Student: The target is a BAG domain-containing protein from Bryopsida: MSGRNSALEAPASTVLAATIIQAHWRGSVLRRTSPLEKLQIIHQVRQDLKDHIQVLADAAQFEKLCADPKERLRWSECAMTLLLRLDSIQGAHAYVRDVRKVTSKEVIAFQEIIDSTAKDASSDVIRRALKSTLTMFRNMDHILER

The starting minibinder is: MDLEEFQKKFAEFTEKVRKSDKSIAEKYNALIKWLDEYGKRHPDLKFVIQLAKLMFEHAYMKAVAHILLEKLEEEE

Folding the sequences together gives this model.
Amino acid sequence: MSGRNSALEAPASTVLAATIIQAHWRGSVLRRTSPLEKLQIIHQVRQDLKDHIQVLADAAQFEKLCADPKERLRWSECAMTLLLRLDSIQGAHAYVRDVRKVTSKEVIAFQEIIDSTAKDASSDVIRRALKSTLTMFRNMDHILER
Amino acid sequence: MDLEEFQKKFAEFTEKVRKSDKSIAEKYNALIKWLDEYGKRHPDLKFVIQLAKLMFEHAYMKAVAHILLEKLEEEE
Repeated sequence: MSGRNSALEAPASTVLAATIIQAHWRGSVLRRTSPLEKLQIIHQVRQDLKDHIQVLADAAQFEKLCADPKERLRWSECAMTLLLRLDSIQGAHAYVRDVRKVTSKEVIAFQEIIDSTAKDASSDVIRRALKSTLTMFRNMDHILER
Repeated sequence: MDLEEFQKKFAEFTEKVRKSDKSIAEKYNALIKWLDEYGKRHPDLKFVIQLAKLMFEHAYMKAVAHILLEKLEEEE
């Protein structure tokens, strides 16, 4: 329907031009991964972080983390992998970058938990904090809705 | 003990905020303010409070980003 152009009184040439611009823009977005697809990548990283916390909240796994430097190294490398996945996102819209930044802070906080278990400090307090974190993860999205 | 008390009071406050007729931004600000005040009274919970604040910031930024980016995609 090229007869409906003009962005204003809808002359046909304007409608056609808008269609062509939208097609070129869509092709560009596909080549660079859309902002919503980048948010999905960040979501997957956060789900993996949640799964890691779930494993370490188990008493036997937590005791292993506290006792074994090789186990602490393994988990720290898992956390580093999450950070590298976040850092690989390029060309992100400003809103996507804000979400990535907060997710990175969450992964860094997880690394600090791992490092804290190497000290002779209150291991039980740290484990209970991990379990509390899992409970809070479950409900956060719902709190901000109706 | 202090952690369990925090969890109980946090759950009560968050439910109150969830049921309120506030906007998403007002709910977020109320939750952050509450966590900051609680942390001032209980410095031994610094780590837990910091993590809770990060988790709320994440949920808020994600919700805002989804809404705004979906609107941009629809305009195309």

Tutor: Every structure here, and every gain, loss or neutral effect, is a computational estimate rather than a measurement.

Student: In the first trial, would the binder replacements Gln7Ser and Ala59Trp help or hurt the interaction?

Tutor: Hurt, by prediction. They shorten a polar side chain in helix 1 and add a bulky ring to helix 3. Neither this variant nor the start docks convincingly, so contacts cannot explain the loss. The start remains the incumbent, our best design so far.

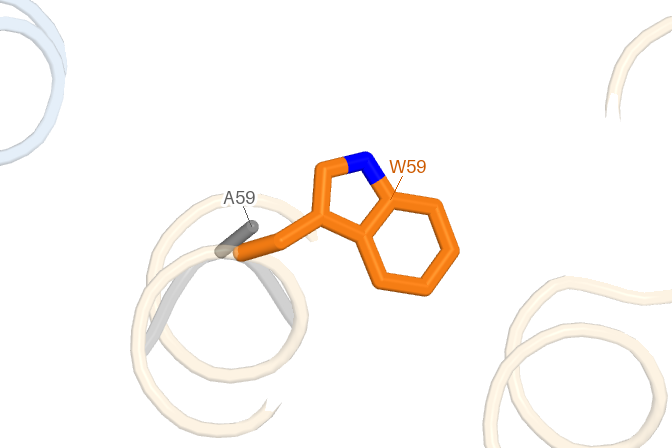
Ala59Trp, old binder overlaid on the new pose, with the old side chain gray and the new one orange; target residues, blue in close-ups, are too distant to draw. Throughout, dashed lines are the polar contacts of just the one model drawn; only those that persist from model to model count as bonds in the text.

Student: Is the variant with Glu57Trp and His58Tyr better, worse or the same as the incumbent?

Tutor: Worse, as modelled. These neighbors in helix 3 both become larger aromatics, and a negative charge is lost, but no dependable pose emerges.

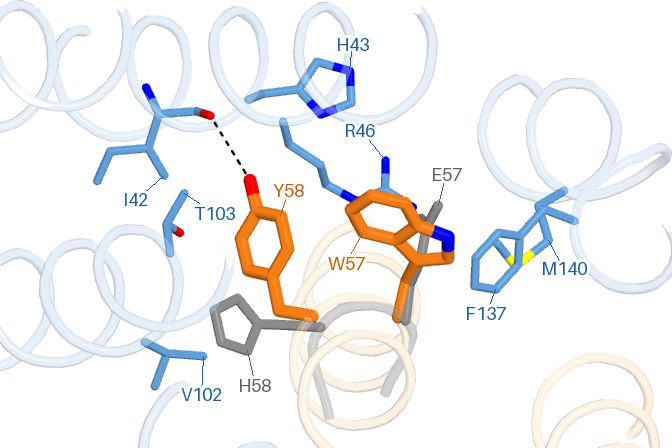
Glu57Trp and His58Tyr, old binder overlaid on the new pose, with target residues including Arg46, Val102 and Thr103.

Student: Any binding benefit from Gln7Glu, Met55Ile and His66Ala?

Tutor: None; they are a predicted liability. Helix 1 gains an acid, while helix 3 gains a branched side chain and loses a ring. With the placement still uncertain, no one replacement can be blamed.

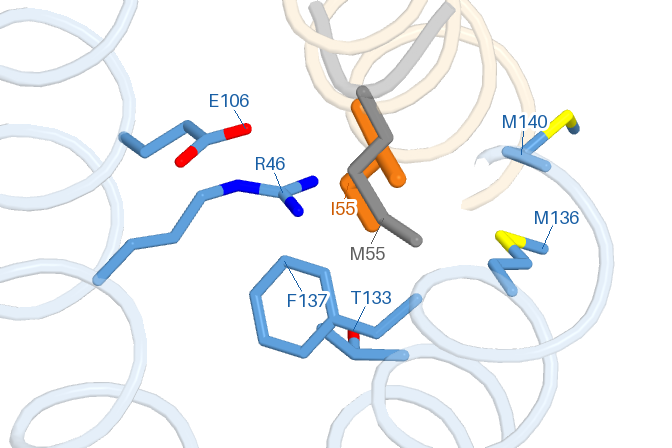
Met55Ile with target residues including Met136, Phe137 and Met140.

Student: Are Leu68Thr and Glu73Ala deleterious to binding?

Tutor: No, they are computed to be roughly neutral. Both lie late in helix 3. Where the start has no reliable contacts, Thr68 rests against the target's Tyr95, while Ala73 finds no consistent partner. The incumbent stays.

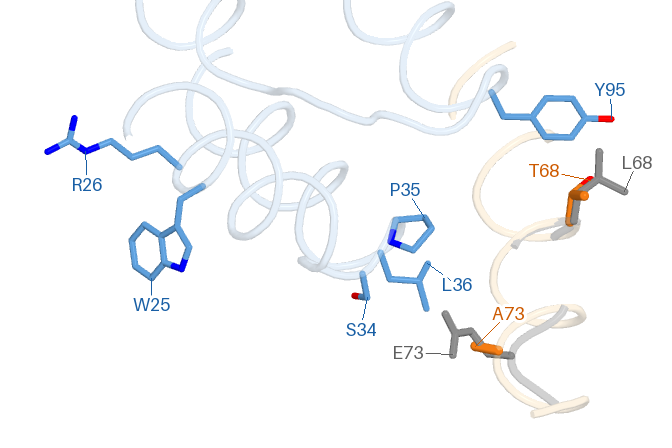
Leu68Thr and Glu73Ala with target residues including Pro35, Leu36 and Tyr95.

Student: Suppose Lys27Asp, Leu51Ser and Ala59Trp were introduced. What would happen to binding?

Tutor: It would be expected to weaken. A charge reverses in helix 2, and helix 3 loses a leucine and gains a large ring. Both variants with Trp59 fare worse, but it never appears alone, and neither has a trustworthy pose.

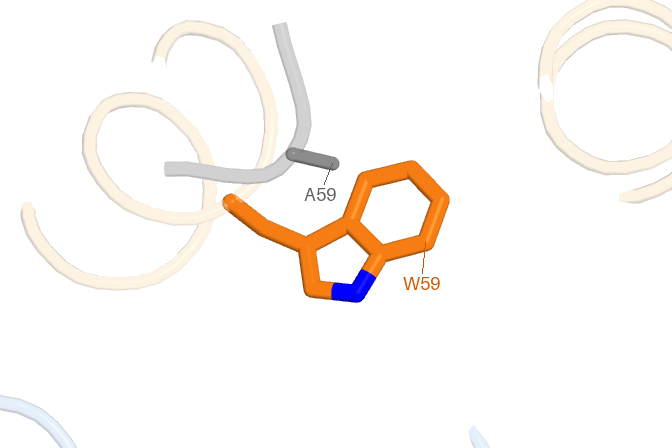
Ala59Trp, old binder overlaid on the new pose, with no target residue near enough to draw.

Student: Would Met1Glu and Ile24Phe help or hurt?

Tutor: The prediction is that they hurt. The binder's first residue turns acidic and helix 2 gains an aromatic ring. Docking stays unresolved, leaving the cause open.

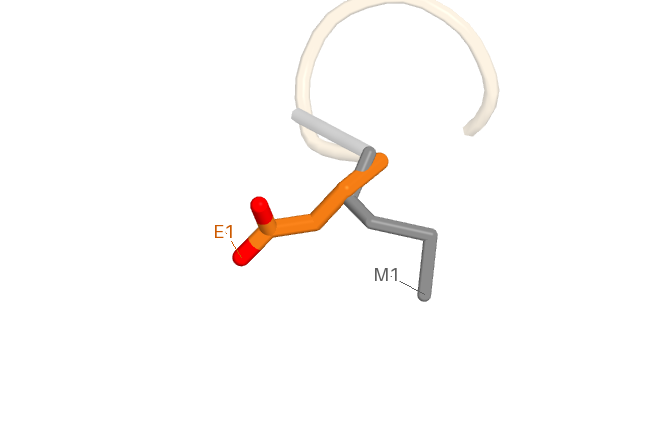
Met1Glu, old binder overlaid on the new pose, with no target residue in range.

Student: How does Phe47Asn with Leu54Pro compare with the incumbent?

Tutor: It is predicted to be worse. Helix 3 gives up two hydrophobic side chains, and proline cannot donate the backbone hydrogen bond a helix needs. That is a plausible cause, though there is no credible interface to check it against.

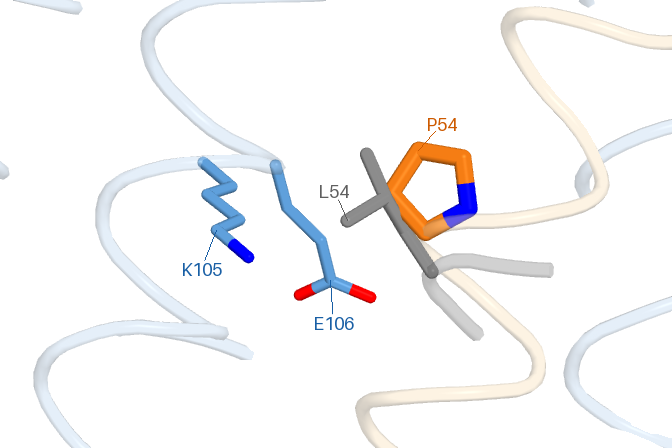
Leu54Pro with the target's Lys105 and Glu106.

Student: Is there any benefit from Ile24Asn and Leu69Met?

Tutor: No, a computed cost. Position 24 in helix 2 turns polar, and position 69 in helix 3 becomes more flexible. The binder again finds no settled position.

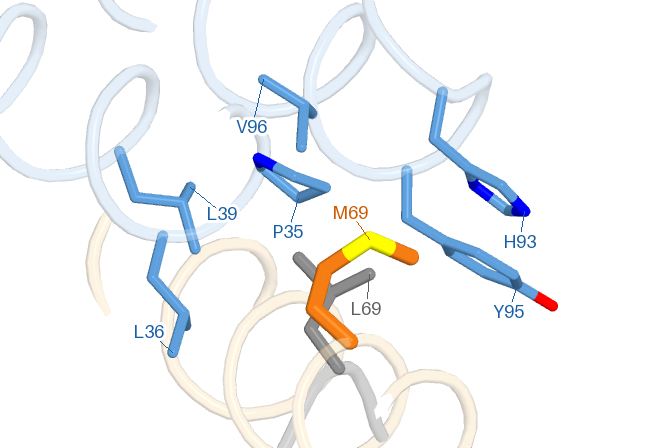
Leu69Met with target residues including Pro35, Leu36, His93 and Tyr95.

Student: Are Glu57Asn and Leu72Ile deleterious?

Tutor: Yes, as modelled. Asparagine and isoleucine both favor helices less than the residues they replace, which might matter in helix 3. No reliable contacts are available to say more.

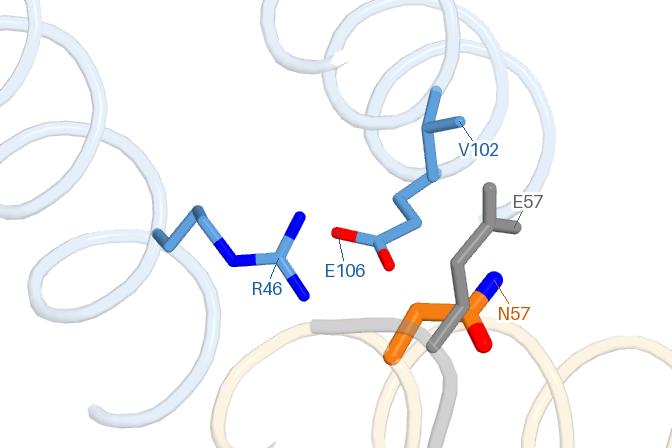
Glu57Asn, old binder overlaid on the new pose, with the target's Arg46, Val102 and Glu106.

Student: Suppose we introduce Lys62Arg and Leu69Arg?

Tutor: Predicted binding weakens. In helix 3, the first keeps a positive charge and the second puts one in place of a hydrophobic side chain. The pose is too uncertain to show which matters.

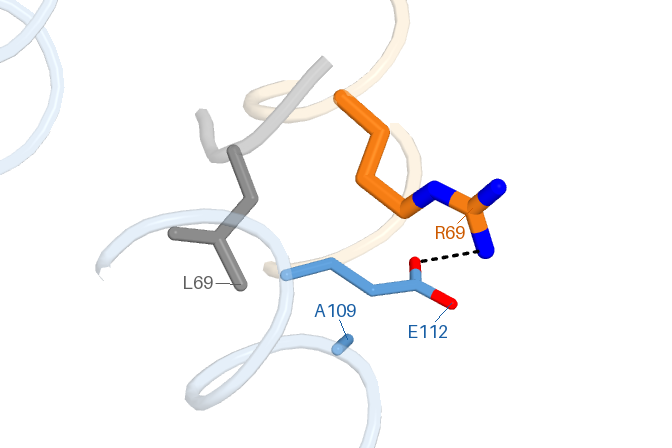
Leu69Arg, old binder overlaid on the new pose, with the target's Ala109 and Glu112.

Student: Would Arg18Met and Phe56His help or hurt?

Tutor: Hurt, computationally. Helix 1 loses a charge and helix 3 takes a more polar ring. Without convincing docking the loss goes unexplained, and the start is still the incumbent.

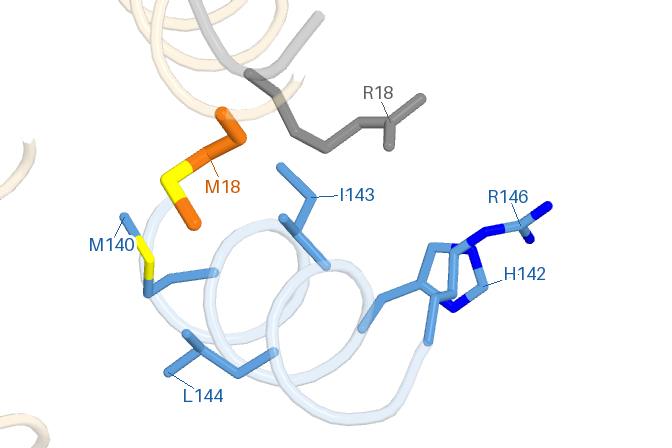
Arg18Met with target residues including Met140, Ile143 and Leu144.

Student: Is Met55Ile with Leu68Glu better, worse or the same?

Tutor: Far better, by prediction, and it becomes the incumbent. The binder now has a well-defined pose, anchored along helix 3. Ile55 nestles against the target's Met136, Phe137 and Met140, a hydrophobic patch that should suit a compact, branched side chain. Glu68 lies against the target's Tyr95, perhaps using its carbon stem while the charge stays in water. Ile55 also appeared in a losing variant, and Glu68 is not tried alone, so the credit belongs to the pair.

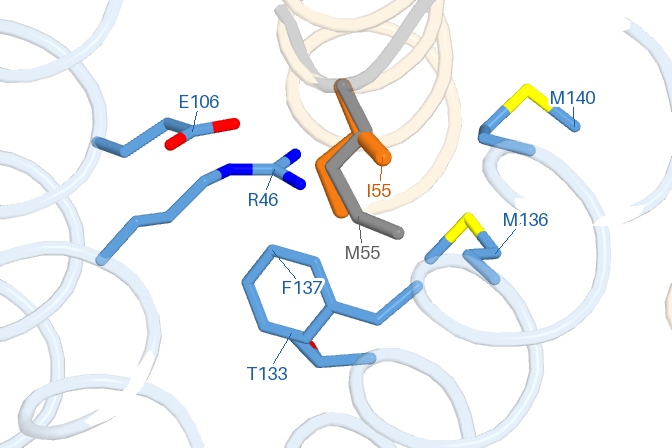
Met55Ile with target residues including Thr133, Met136, Phe137 and Met140.

Student: Any binding benefit from Leu3Pro, Ala63Thr and Leu69Phe?

Tutor: None; the predicted loss is large. In the incumbent, Leu3 in helix 1 meets the target's Arg128 and Ser132. In helix 3, Ala63 grazes the target's Leu144, and Leu69 fits among its Pro35, Leu36, His93 and Tyr95. The variant loses its dependable pose altogether. A rigid ring may fit poorly in place of Leu69, but any of the three could contribute.

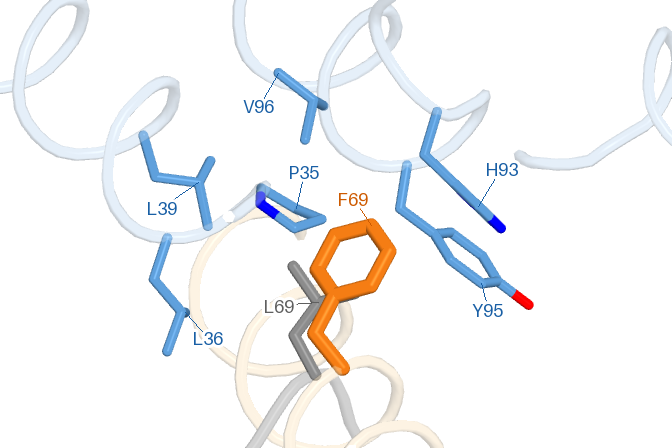
Leu69Phe with target residues including Pro35, Leu36, His93 and Tyr95.

Student: Are Ala11Ile and Ala52Gly deleterious?

Tutor: No, about neutral as modelled, so neither is kept. In helix 1, Ala11 only brushes the target's Asn139, whereas Ile11 leans on its Thr135. In helix 3, dropping the methyl at 52 loosens contact with the target's Met136. Meanwhile the binder's Phe6 reaches Met136, and its Thr14 hydrogen-bonds to Asn139. Gains and losses may cancel.

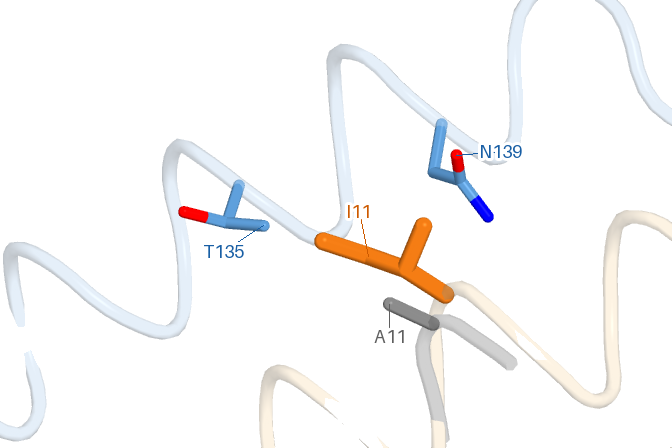
Ala11Ile with the target's Thr135 and Asn139.

Student: What would happen with Ala59Pro and Leu72Phe?

Tutor: Binding would be expected to weaken sharply. In the incumbent, Ala59 sits against the target's Met140 and Leu72 against its His93; the variant no longer docks reliably. Proline probably disturbs the middle of helix 3, although the larger ring at 72 may share the blame.

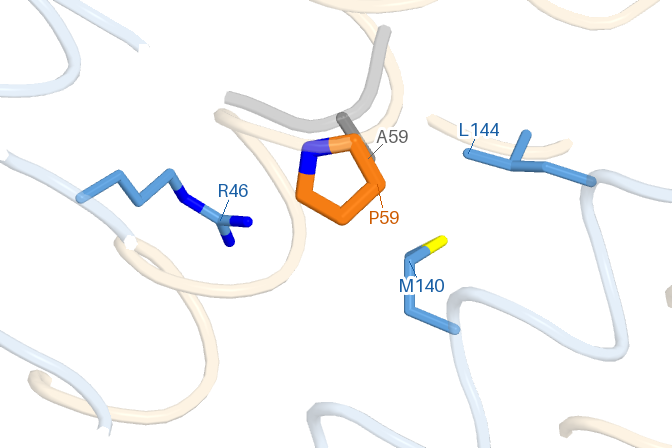
Ala59Pro with the target's Arg46, Met140 and Leu144.

Student: Would Ala11Ile together with Met61Arg help or hurt?

Tutor: Help, by prediction, and both join the incumbent. Met61 in helix 3 touches the target's Val99; Arg61 keeps that contact and extends to its Val102. Arginine's long stem can cover hydrophobic surface, and the nearby target Asp98 may welcome its charge. Position 11 trades a faint touch on the target's Asn139 for one on Thr135, and the binder's Gln7 loses its hydrogen bond to the target's Ser132. Arg61 looks the likelier contributor, but it is not isolated.

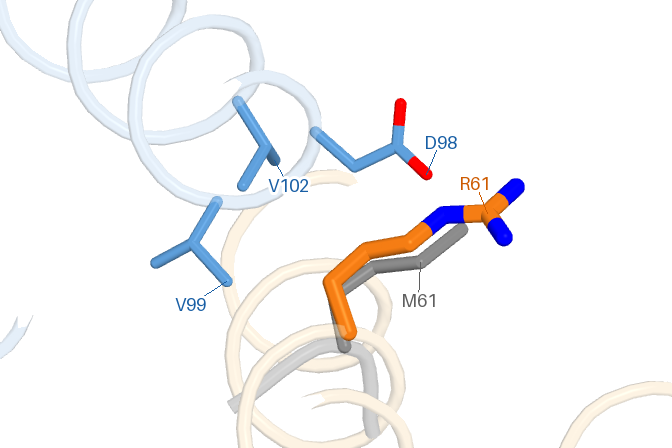
Met61Arg with the target's Asp98, Val99 and Val102.

Student: Is the variant with Ile24Thr, Val48Ser and Phe56Met better, worse or the same?

Tutor: Better, as computed, and all three carry forward. Oddly, each makes less contact. Ile24 in helix 2 presses on the target's Leu144, while Thr24 only skims Leu144 and Arg146. In helix 3, Ser48 gives up valine's light touches on the target's Ala129, Ser132 and Met136, and Met56 keeps the target's Met140 but loses Ile143.

Helix 1 gains, however: Leu3 meets the target's Ser132, Phe6 meets its Met136, and Gln7 recovers the hydrogen bond to Ser132. Smaller or more pliable side chains may let the binder settle more closely.

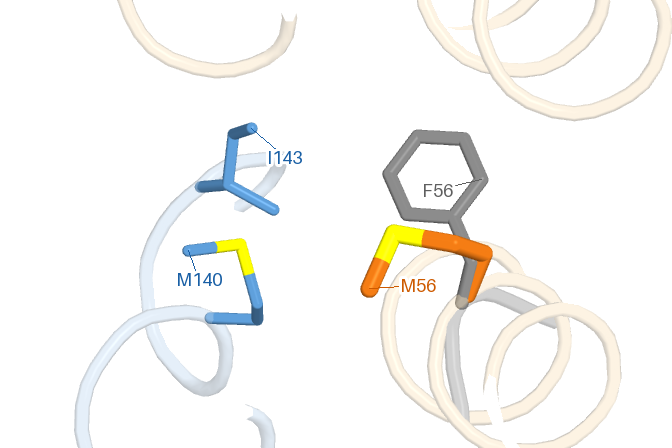
Phe56Met with the target's Met140 and Ile143.

Student: Any benefit from Gln7Ala, Phe47His and Leu69Phe?

Tutor: None; they are a large predicted liability. Ala7 cannot make the hydrogen bond to the target's Ser132, and the more polar His47 loses phenylalanine's hold on the target's Ile113 and Ala129. Phe69 keeps leucine's partners and adds the target's Leu39 and Val96. Yet the binder's Phe10, Leu31 and Leu72 come away from the target's Met136, Ile143 and His93, respectively. More contact at one position need not mean a better fit overall.

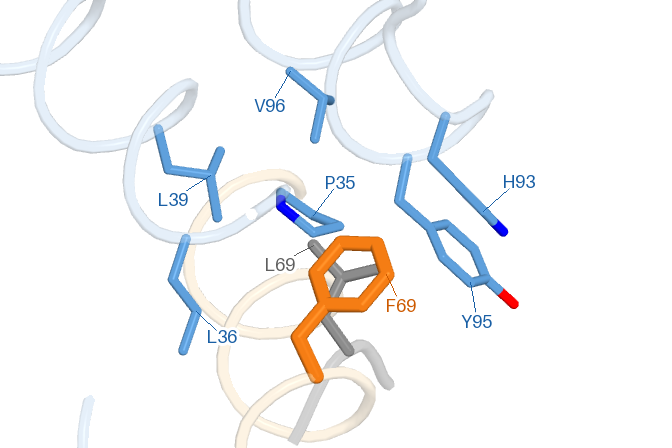
Leu69Phe with target residues including Leu36, Leu39, Tyr95 and Val96.

Student: Are Leu3Pro, Ser48Val and Ala63Thr deleterious?

Tutor: No, they are predicted to be about neutral, and the incumbent stands. Pro3 keeps the target's Arg128 but loses Ser132. Val48 gains the target's Ala129, while Thr63 loosens from Leu144 and just reaches Glu145. The binder's Met1 finds the target's Val125 and its Asp2 forms a salt bridge with Arg128, but its Phe6 and Leu31 lose their packing.

Since Pro3 and Thr63 are tolerated here, suspicion for their earlier collapse shifts toward Phe69, though the backgrounds differ.

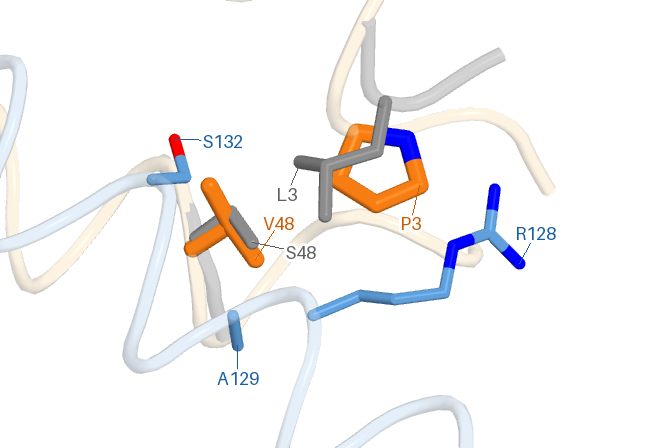
Leu3Pro and Ser48Val with the target's Arg128, Ala129 and Ser132.

Student: Which design is best overall?

Tutor: The one carrying Ala11Ile, Ile24Thr, Val48Ser, Met55Ile, Phe56Met, Met61Arg and Leu68Glu. It has a confident modelled interface and is predicted to bind far better than the start.

Its sequence is: MDLEEFQKKFIEFTEKVRKSDKSTAEKYNALIKWLDEYGKRHPDLKFSIQLAKLIMEHAYRKAVAHIELEKLEEEE

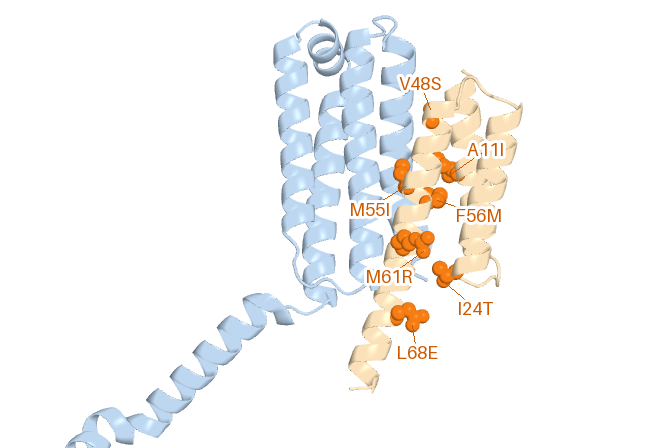
The final complex, target pale blue and binder pale orange, with side chains that differ from the start as orange spheres.

Student: What does this target want from a binder?

Tutor: The predictions favor a mostly hydrophobic interface carried by an unbroken helix 3. The target's Met136, Phe137 and Met140 take nonpolar side chains: the binder's Ala52, Ile55 and Met56, joined by Phe6 and Phe10 from helix 1. Alongside, the binder's Leu31 and Tyr28 cover the target's Ile143 and Leu144, and its aromatic Phe47 covers Ile113 and Ala129. At the other end, the binder's Leu69 fits among the target's Pro35, Leu36, His93 and Tyr95.

Polar side chains suit particular spots. The binder's Gln7 hydrogen-bonds to the target's Ser132, and its His58 to Arg46 and Thr103. Long, charged Arg61 lies over the target's Asp98, Val99 and Val102, and Glu68 against its Tyr95.

The predictions disfavor proline within helix 3, tryptophan at 59, phenylalanine at 69, and giving up Gln7 or Phe47. Each of those changes comes only in company with others, so these are inferences. They also favor leaving room: less bulk at binder positions 24, 48 and 56 accompanies a better modelled fit.